The binder, an antibody Fv, covered a patch of helix, strand and loop on a nucleotidyltransferase domain-containing protein from Ignavibacteriota, a surface that mixes tyrosines with charged side chains.

Target: MVTEKEKILKFLNNNKLKLSQDFGVDKIGLFGSYLNNSQNENSDVDILIEVRKEFKKYNYYYELKKFLETNIDKEVDIVYKDAINPLINMEIQKDIVYV

Starting design, the first lead: VH: EVQLVESGGGLIQPGGSLRLSCAASGLTLRSYIMSWVRQAPGKGLEWVSVILNPYQTNYADSVKGRFTISRDNSKNTLYLQMNSLRAEDTAVYYCARNGGEKASWGQGTLVTVSS VL: DIQMTQSPSSLSASVGDRVTITCQASQDNNQPANWYQQKPGKAPKLLIYDNNKLKTGVPSRFSGSGSGTDFTFTISSLQPEDIATYYCQQDEIPSMTFGQGTRLEIK

Here is the predicted structure of the unmutated complex.
Amino acid sequence: MVTEKEKILKFLNNNKLKLSQDFGVDKIGLFGSYLNNSQNENSDVDILIEVRKEFKKYNYYYELKKFLETNIDKEVDIVYKDAINPLINMEIQKDIVYV
Amino acid sequence: EVQLVESGGGLIQPGGSLRLSCAASGLTLRSYIMSWVRQAPGKGLEWVSVILNPYQTNYADSVKGRFTISRDNSKNTLYLQMNSLRAEDTAVYYCARNGGEKASWGQGTLVTVSS
Amino acid sequence: DIQMTQSPSSLSASVGDRVTITCQASQDNNQPANWYQQKPGKAPKLLIYDNNKLKTGVPSRFSGSGSGTDFTFTISSLQPEDIATYYCQQDEIPSMTFGQGTRLEIK
């Protein structure tokens, strides 16, 4: 049986080139309830990214969010690693899978 | 039709606290980057705070440690908790959706911090 | 920690004049500029985003350009309803910065 975690990770891995080319994504990882299989029907998919500086624009954020949500069929939270509180990043790094 | 309606402003003494609300209709707040922007009387626009998601918020240096941005998705409402208010916090506070073509603003709520 | 500096701070022009407002960022962060109009007692209204894109419903007399640190906003033929304060603005996730504003009046 394929879990939601496994479906999400496979999608991200299969699309690494597109994520890099179209959205400037250098690194991408899954964390939160979908990584831990503790999600419910109202849970967001939590994704941490590192992007090239020229892609840190609100329009790219919205286009990336739309791309991910359309393909994953879930609400997605996109978190920018280099613009996050260091303590929050430390907690995220305890339980994250990068693809 | 997109509508952002701010409330919760008023007159408060220095050191006091207020919570501003921004009720949204015609959009789902969790889908967008939301900001608070303020404007002191006769002055320009000053960005105050932004929320992208529950993990990622940011603040102007002038309010860091005193203000907290949050949202309640079940009520489709954005908040700004303002503590330790100072006279220089006196302004109209706008709730704004970031995002180019979809940029949207409320009409603002006045906060006056005065003895 | 980007600062946006607008020129001029205030401007008086006649109906039909070409009006130009400039904005300079303190450093090049590879970001475009957006331009807002604010009329007295009203919320700011986006006119131009991503340097040169008109928001839907904005008259074509408004335009913008720029790159690097230097950005320009133009009204090709000033109309009476264009009395307002104009702001340039940049985003970089997770923040934004406004210029100090340019008050435009009609003579």
């Amino acid at each position: 049986m394929v879990t939601e975690k496994e479906k999400i990770l496979k999608f991200l891995n299969n699309n690494k080139l597109k994520l890099s080319q179209d959205f400037g994504v250098d690194k991408i990882g899954l964390f939160g309830s979908y990584l831990n299989n503790s999600q419910n029907e109202n849970s967001d998919v939590d994704i941490l990214i590192e992007v090239r500086k020229e892609f840190k624009k609100y329009n790219y954020y919205y286009e990336l969010k739309k791309f991910l949500e359309t393909n994953i069929d879930k609400e997605v939270d996109i978190v920018y690693k280099d613009a996050i509180n260091p303590l929050i990043n430390m907690e995220i790094q305890k339980d994250i899978v990068y693809v | 039709e997109v509508q952002l309606v701010e409330s919760g402003g008023g007159l408060i003494q220095p050191g006091g606290s207020l919570r501003l609300s921004c009720a949204a209709s015609g959009l789902t707040l969790r889908s967008y980057i939301m900001s608070w922007v303020r404007q002191a009387p006769g002055k320009g626009l000053e960005w105050v705070s932004v929320i992208l998601n529950p993990y990622q918020t940011n603040y102007a240096d002038s309010v860091k440690g005193r203000f907290t941005i949050s949202r309640d998705n079940s009520k489709n409402t954005l908040y700004l908790q303002m503590n330790s208010l100072r006279a220089e916090d006196t302004a109209v506070y706008y709730c704004a959706r970031n995002g180019g073509e979809k940029a949207s603003w409320g009409q603002g709520t006045l906060v006056t911090v005065s003895s | 920690d980007i600062q946006m500096t607008q020129s001029p701070s205030s401007l008086s022009a006649s109906v039909g004049d070409r009006v130009t407002i400039t904005c300079q960022a303190s450093q090049d962060n590879n970001q475009p500029a957006n331009w807002y109009q604010q009329k007295p007692g009203k919320a700011p209204k986006l006119l131009i985003y991503d340097n040169n894109k008109l928001k839907t419903g904005v008259p074509s007399r408004f335009s913008g350009s720029g790159s690097g640190t230097d950005f320009t906003f133009t009204i090709s033929s000033l109309q009476p309803e264009d009395i307002a304060t104009y702001y340039c603005q940049q985003d970089e996730i997770p923040s934004m910065t406004f210029g100090q504003g340019t008050r435009l009046e009609i003579k």

All structures and outcomes came from computation, not experiment. Numbering runs sequentially along each chain. Binder residues are labelled heavy or light, and all others are the target's.

## Variant 1: light N30G

Light Asn30, in CDR-L1, rested against Glu54. Against the current lead, the variant tied on predicted affinity and was set aside. Glycine made no lasting contact, suggesting that the original one mattered little.

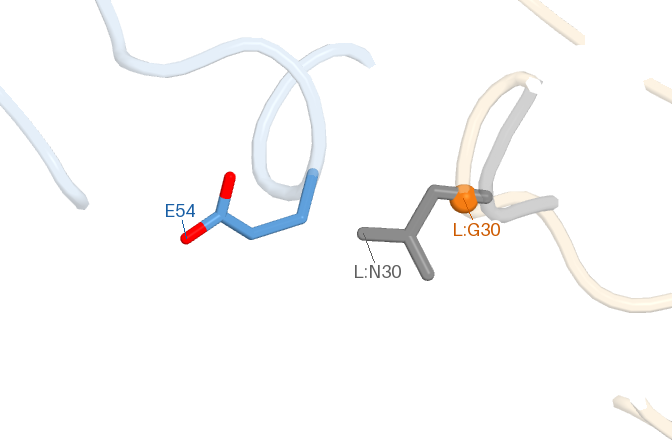
Light N30G near Glu54, with the old side chain gray, the new one orange and target residues blue. Only one of the repeated predictions is pictured each time, with dashes for its possible hydrogen bonds; a bond that most other predictions lack is treated as absent in the text.

## Variant 2: heavy R30Q + heavy I33V + light I93S

In CDR-H1, heavy Arg30 formed a salt bridge with Asp44, and heavy Ile33 touched Tyr58, Tyr61 and Tyr62. Light Ile93, in CDR-L3, lay against Lys56, Lys57, Tyr58 and Tyr80.

The variant's modelled binding underperformed the current lead. Glutamine hydrogen-bonded to Asp44, valine lost Tyr62, and serine lost both lysines, including a backbone hydrogen bond with Lys56. Shrinking the well-surrounded light Ile93 may have been costly, but that change was not isolated.

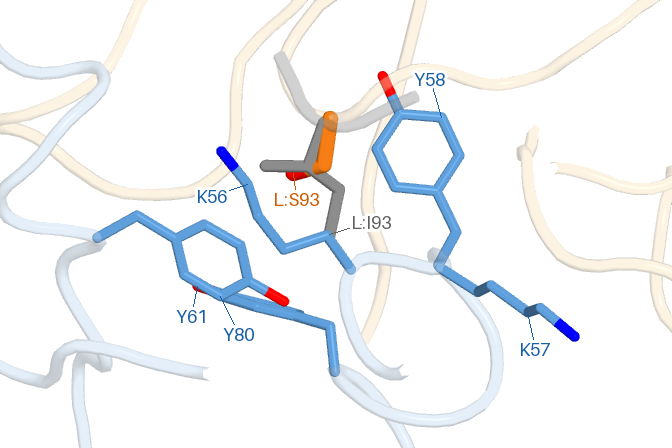
Light I93S with Lys56, Lys57, Tyr58, Tyr61 and Tyr80.

## Variant 3: heavy N98P + light Q31L + light D91E

Heavy Asn98 (CDR-H3) and light Asp91 (CDR-L3) both touched Tyr58, the asparagine also hydrogen-bonding to it. Light Gln31 (CDR-L1) lay against Lys57.

This binder was predicted to stick better than the current lead and replaced it. All three positions kept their packing partners, and proline retained a backbone hydrogen bond to Tyr62 while losing the bond to Tyr58. New contacts included heavy Lys102 with Tyr62. Proline may have stiffened the loop, and leucine may have suited the lysine's hydrocarbon stem, though the credit could not be divided.

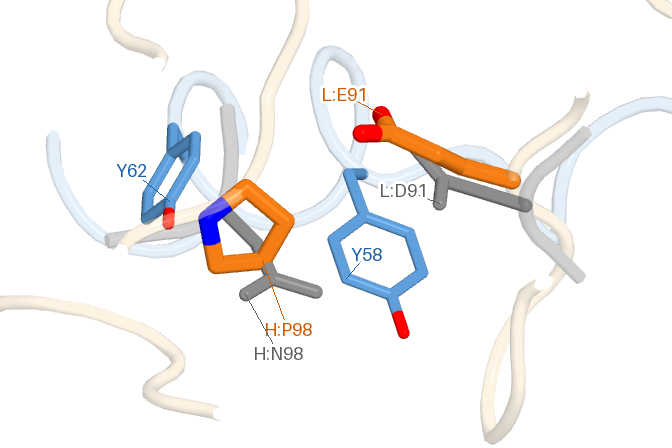
Heavy N98P and light D91E with Tyr58 and Tyr62.

## Variant 4: heavy R30N

This change removed the salt bridge between heavy Arg30 and Asp44. The variant drew level with the current lead on computed affinity, so arginine stayed. Asparagine hydrogen-bonded to Glu75, suggesting that this acidic patch accepted a neutral donor too.

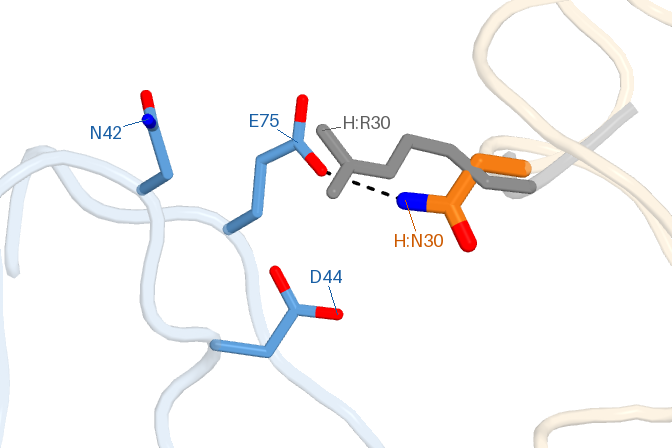
Heavy R30N with Asn42, Asp44 and Glu75.

## Variant 5: heavy S31D + heavy Q56L

Heavy Ser31 (CDR-H1) only grazed Tyr62 and Lys65. Heavy Gln56 (CDR-H2) touched Val79 and Tyr80 and hydrogen-bonded to the backbone of Tyr80 and Ala83.

The variant's predicted binding outperformed the current lead, and both changes were kept. Leucine nestled against Tyr80, Ala83 and Ile84, while aspartate sat near the like charges of Glu69 and Glu75. Hydrophobic burial seemed the likelier explanation, although neither change was tried alone.

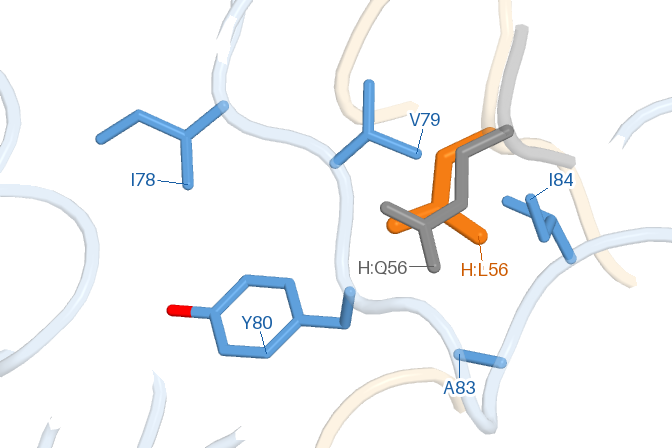
Heavy Q56L with Ile78, Val79, Tyr80, Ala83 and Ile84.

## Variant 6: light N29D

Light Asn29, in CDR-L1, brushed Lys53. The binder bearing aspartate was expected to stick about as well as the current lead, which remained. Aspartate packed against Lys53 without forming a salt bridge, apparently adding little.

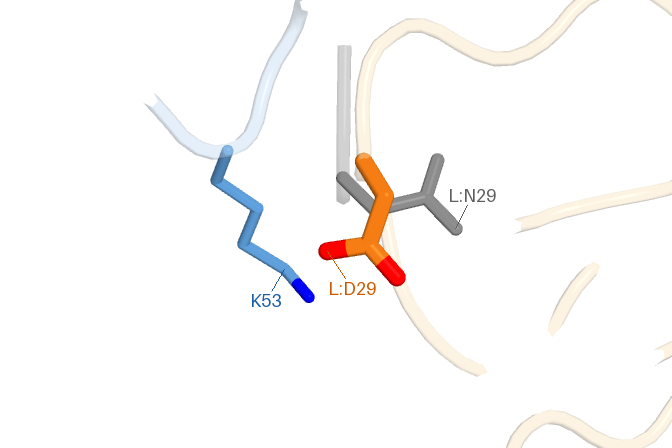
Light N29D beside Lys53.

## Variant 7: heavy I33A

Heavy Ile33 packed against Tyr58, Tyr61 and Tyr62, with a backbone hydrogen bond to Tyr62. Against the current lead, the variant won on predicted affinity and took its place.

Alanine kept only the packing with Tyr58 and Tyr62. Elsewhere, the heavy Gly99 backbone bonded to Asn59, light Leu31 reached Glu54, and heavy Asp31 no longer sat close to Glu75. A methyl group perhaps let the loops settle around the tyrosines. Valine, also smaller, had been tried only alongside other changes, in a losing variant.

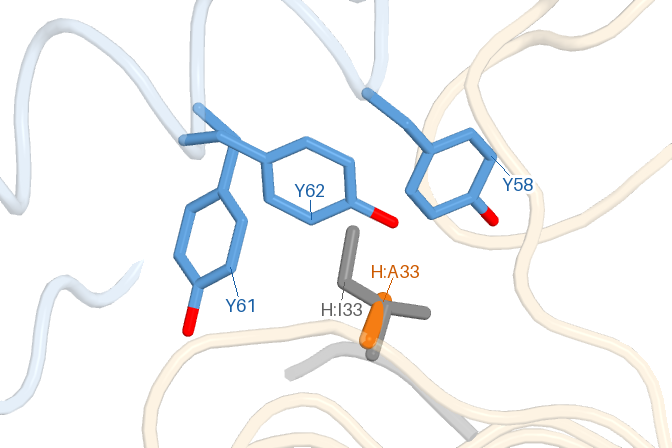
Heavy I33A with Tyr58, Tyr61 and Tyr62.

## Variant 8: light N30G + light S95R

Light Asn30 now touched Lys53 and Glu54, and the backbone of light Ser95 (CDR-L3) hydrogen-bonded to Tyr58. The variant's modelled binding paralleled the current lead, and neither change was kept. Both new residues made only faint contact, but the light Pro94 backbone took over the bond to Tyr58, possibly compensating.

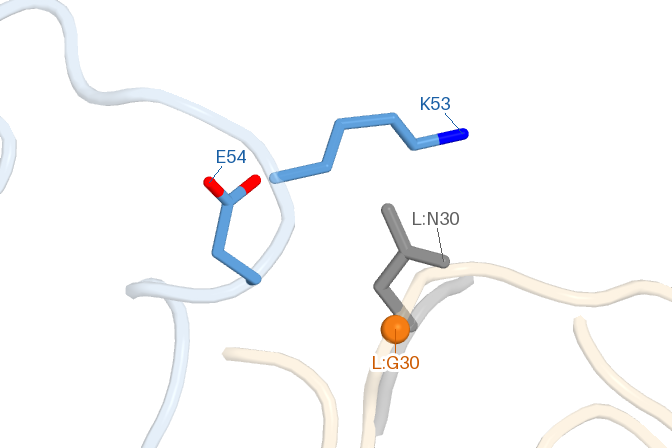
Light N30G with Lys53 and Glu54.

## Variant 9: heavy P54H

Heavy Pro54, in CDR-H2, skimmed Asp77. With histidine, the binder was predicted to hold as well as the current lead, so proline stayed. A hydrogen bond to Asp77 formed, but may merely have replaced bonds to water.

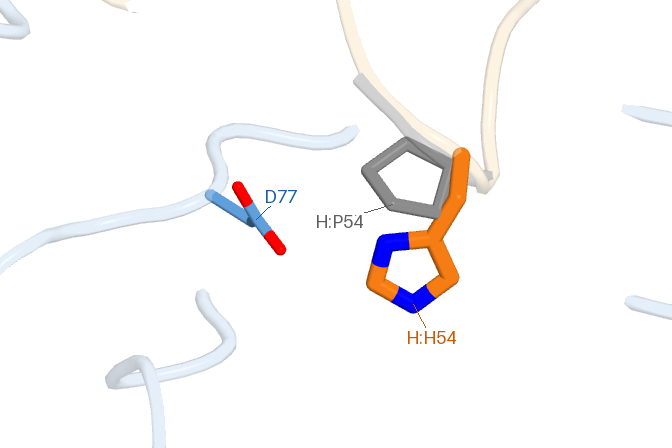
Heavy P54H beside Asp77.

## Variant 10: heavy G100D

Heavy Gly100, in CDR-H3, hardly reached Asn59. The variant tied with the current lead on computed affinity and was not adopted. Aspartate gained a salt bridge with Lys57, whose benefit was perhaps offset by stripping water from the charges.

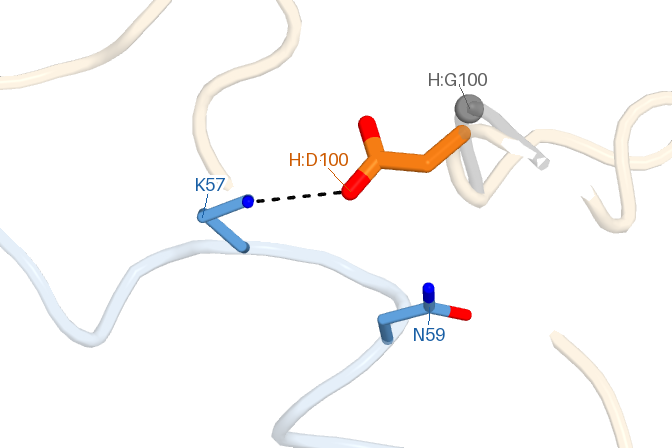
Heavy G100D with Lys57 and Asn59.

## Variant 11: heavy G99D + light E91F

The heavy Gly99 backbone bonded to Asn59, and light Glu91 packed against Tyr58. The variant's predicted binding fell short of the current lead. Phenylalanine still touched Tyr58, while aspartate met Tyr62 and lost Asn59. The salt bridge from light Asp50 to Lys57 and the heavy Lys102 contact with Tyr62 also disappeared, suggesting that the added bulk unsettled neighbouring loops.

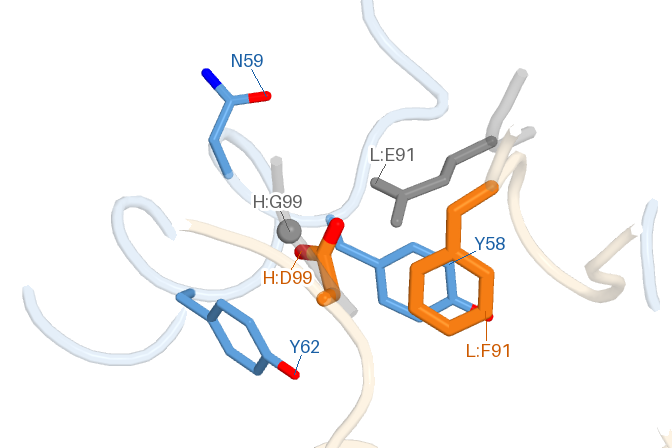
Heavy G99D and light E91F with Tyr58, Asn59 and Tyr62.

## Variant 12: heavy Y32D + light N29T + light P94R

Heavy Tyr32 (CDR-H1) lay against Tyr62, light Asn29 grazed Lys53 and Glu54, and light Pro94 (CDR-L3) touched Ala83.

This binder was predicted to stick worse than the current lead. Aspartate still met Tyr62, threonine stayed marginal, and arginine bonded to the Ala83 backbone. Hydrogen bonds to Tyr58 shifted along CDR-L3, and heavy Gly99 lost Asn59. Giving up aromatic packing or proline's rigidity could each have been responsible.

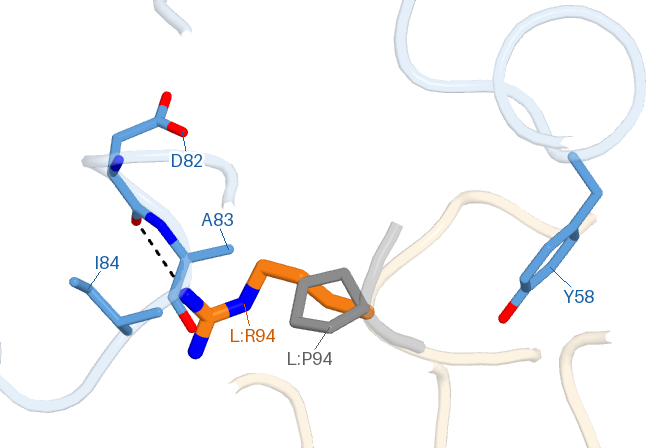
Light P94R with Tyr58, Asp82, Ala83 and Ile84.

## Variant 13: heavy G100N + light L31W

Heavy Gly100 brushed Asn59, and light Leu31 touched Glu54 and Lys57. Against the current lead, the variant tied on modelled affinity and was dropped. Asparagine made little contact, while tryptophan lay against Lys56 and Lys57, apparently trading one packing surface for another.

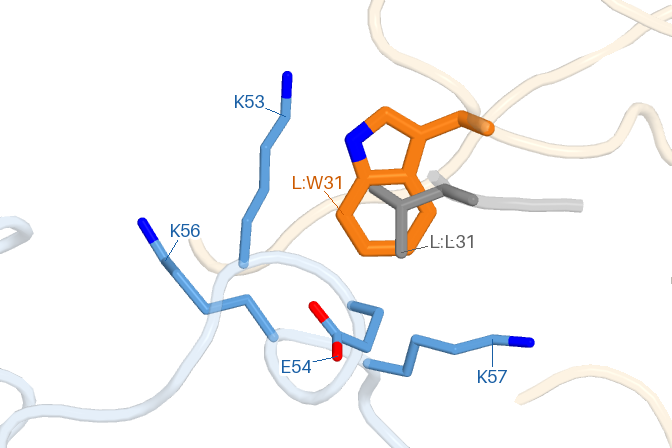
Light L31W with Lys53, Glu54, Lys56 and Lys57.

## Variant 14: heavy Y32F + heavy G99S + light N30R

Heavy Tyr32 touched Tyr62, heavy Gly99 bonded to Asn59, and light Asn30 rested against Lys53 and Glu54.

The variant's computed binding matched the current lead, which stood. Phenylalanine kept Tyr62, suggesting that the hydroxyl was dispensable, and serine lost the Asn59 bond. Arginine formed a salt bridge with Glu54 but approached Lys53, so attraction and repulsion may have cancelled.

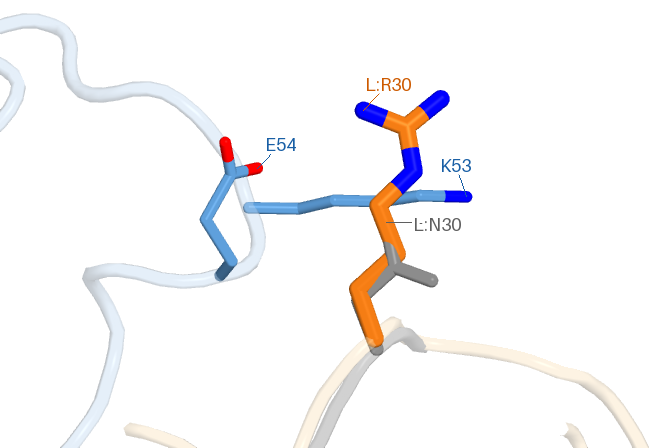
Light N30R with Lys53 and Glu54.

## Variant 15: light N29E + light D50E

Light Asn29 skimmed Lys53 and Glu54, and light Asp50 (CDR-L2) formed a salt bridge with Lys57. The binder bearing both glutamates was expected to stick as well as the current lead and did not replace it. Light Glu29 and light Glu92 paired with Lys53 while light Glu50 lost Lys57, plausibly an even exchange.

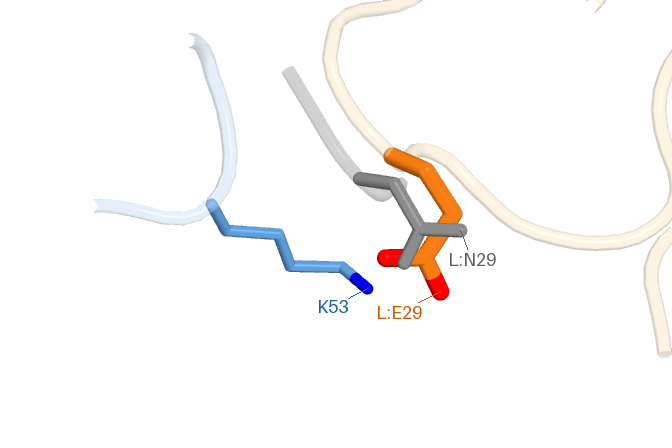
Light N29E beside Lys53.

## The resulting design

Variant 7 was the best overall, carrying heavy S31D + I33A + Q56L + N98P and light Q31L + D91E. It was predicted to bind far better than the start, with a confidently modelled interface.

Final design: VH: EVQLVESGGGLIQPGGSLRLSCAASGLTLRDYAMSWVRQAPGKGLEWVSVILNPYLTNYADSVKGRFTISRDNSKNTLYLQMNSLRAEDTAVYYCARPGGEKASWGQGTLVTVSS VL: DIQMTQSPSSLSASVGDRVTITCQASQDNNLPANWYQQKPGKAPKLLIYDNNKLKTGVPSRFSGSGSGTDFTFTISSLQPEDIATYYCQQEEIPSMTFGQGTRLEIK

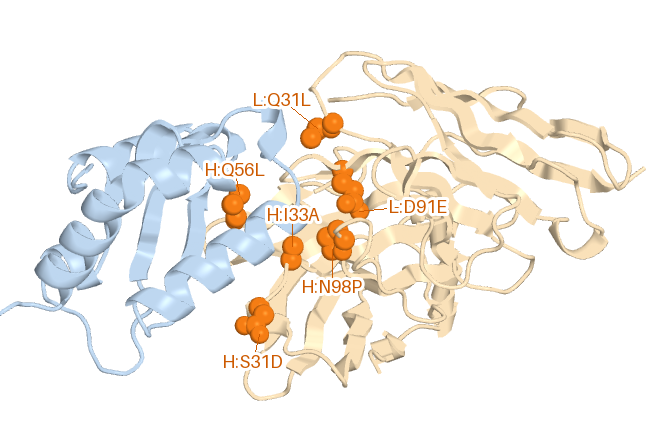
The final complex, with the target pale blue, the binder pale orange and side chains differing from the start as orange spheres.

## What this target wants

The predictions favored a close fit around Tyr58, Tyr61 and Tyr62: alanine at heavy 33, an aromatic ring at heavy 32 and isoleucine at light 93, with heavy Pro98 and light Glu91 beside Tyr58. They also favored designs with leucine at heavy 56, against Tyr80, Ala83 and Ile84, and a hydrophobic side chain at light 31, along Lys57. Only the alanine's benefit was isolated. Heavy Asn53 and heavy Tyr55 contacted the strands around Asp77 and Asp46 but were never varied.

Extra hydrogen bonds and salt bridges at light 29, light 30, heavy 54 and heavy 100 brought no predicted gain. The combinations to avoid were those that shrank light Ile93, put aspartate at heavy 99 with phenylalanine at light 91, or placed charges at heavy 32 and light 94.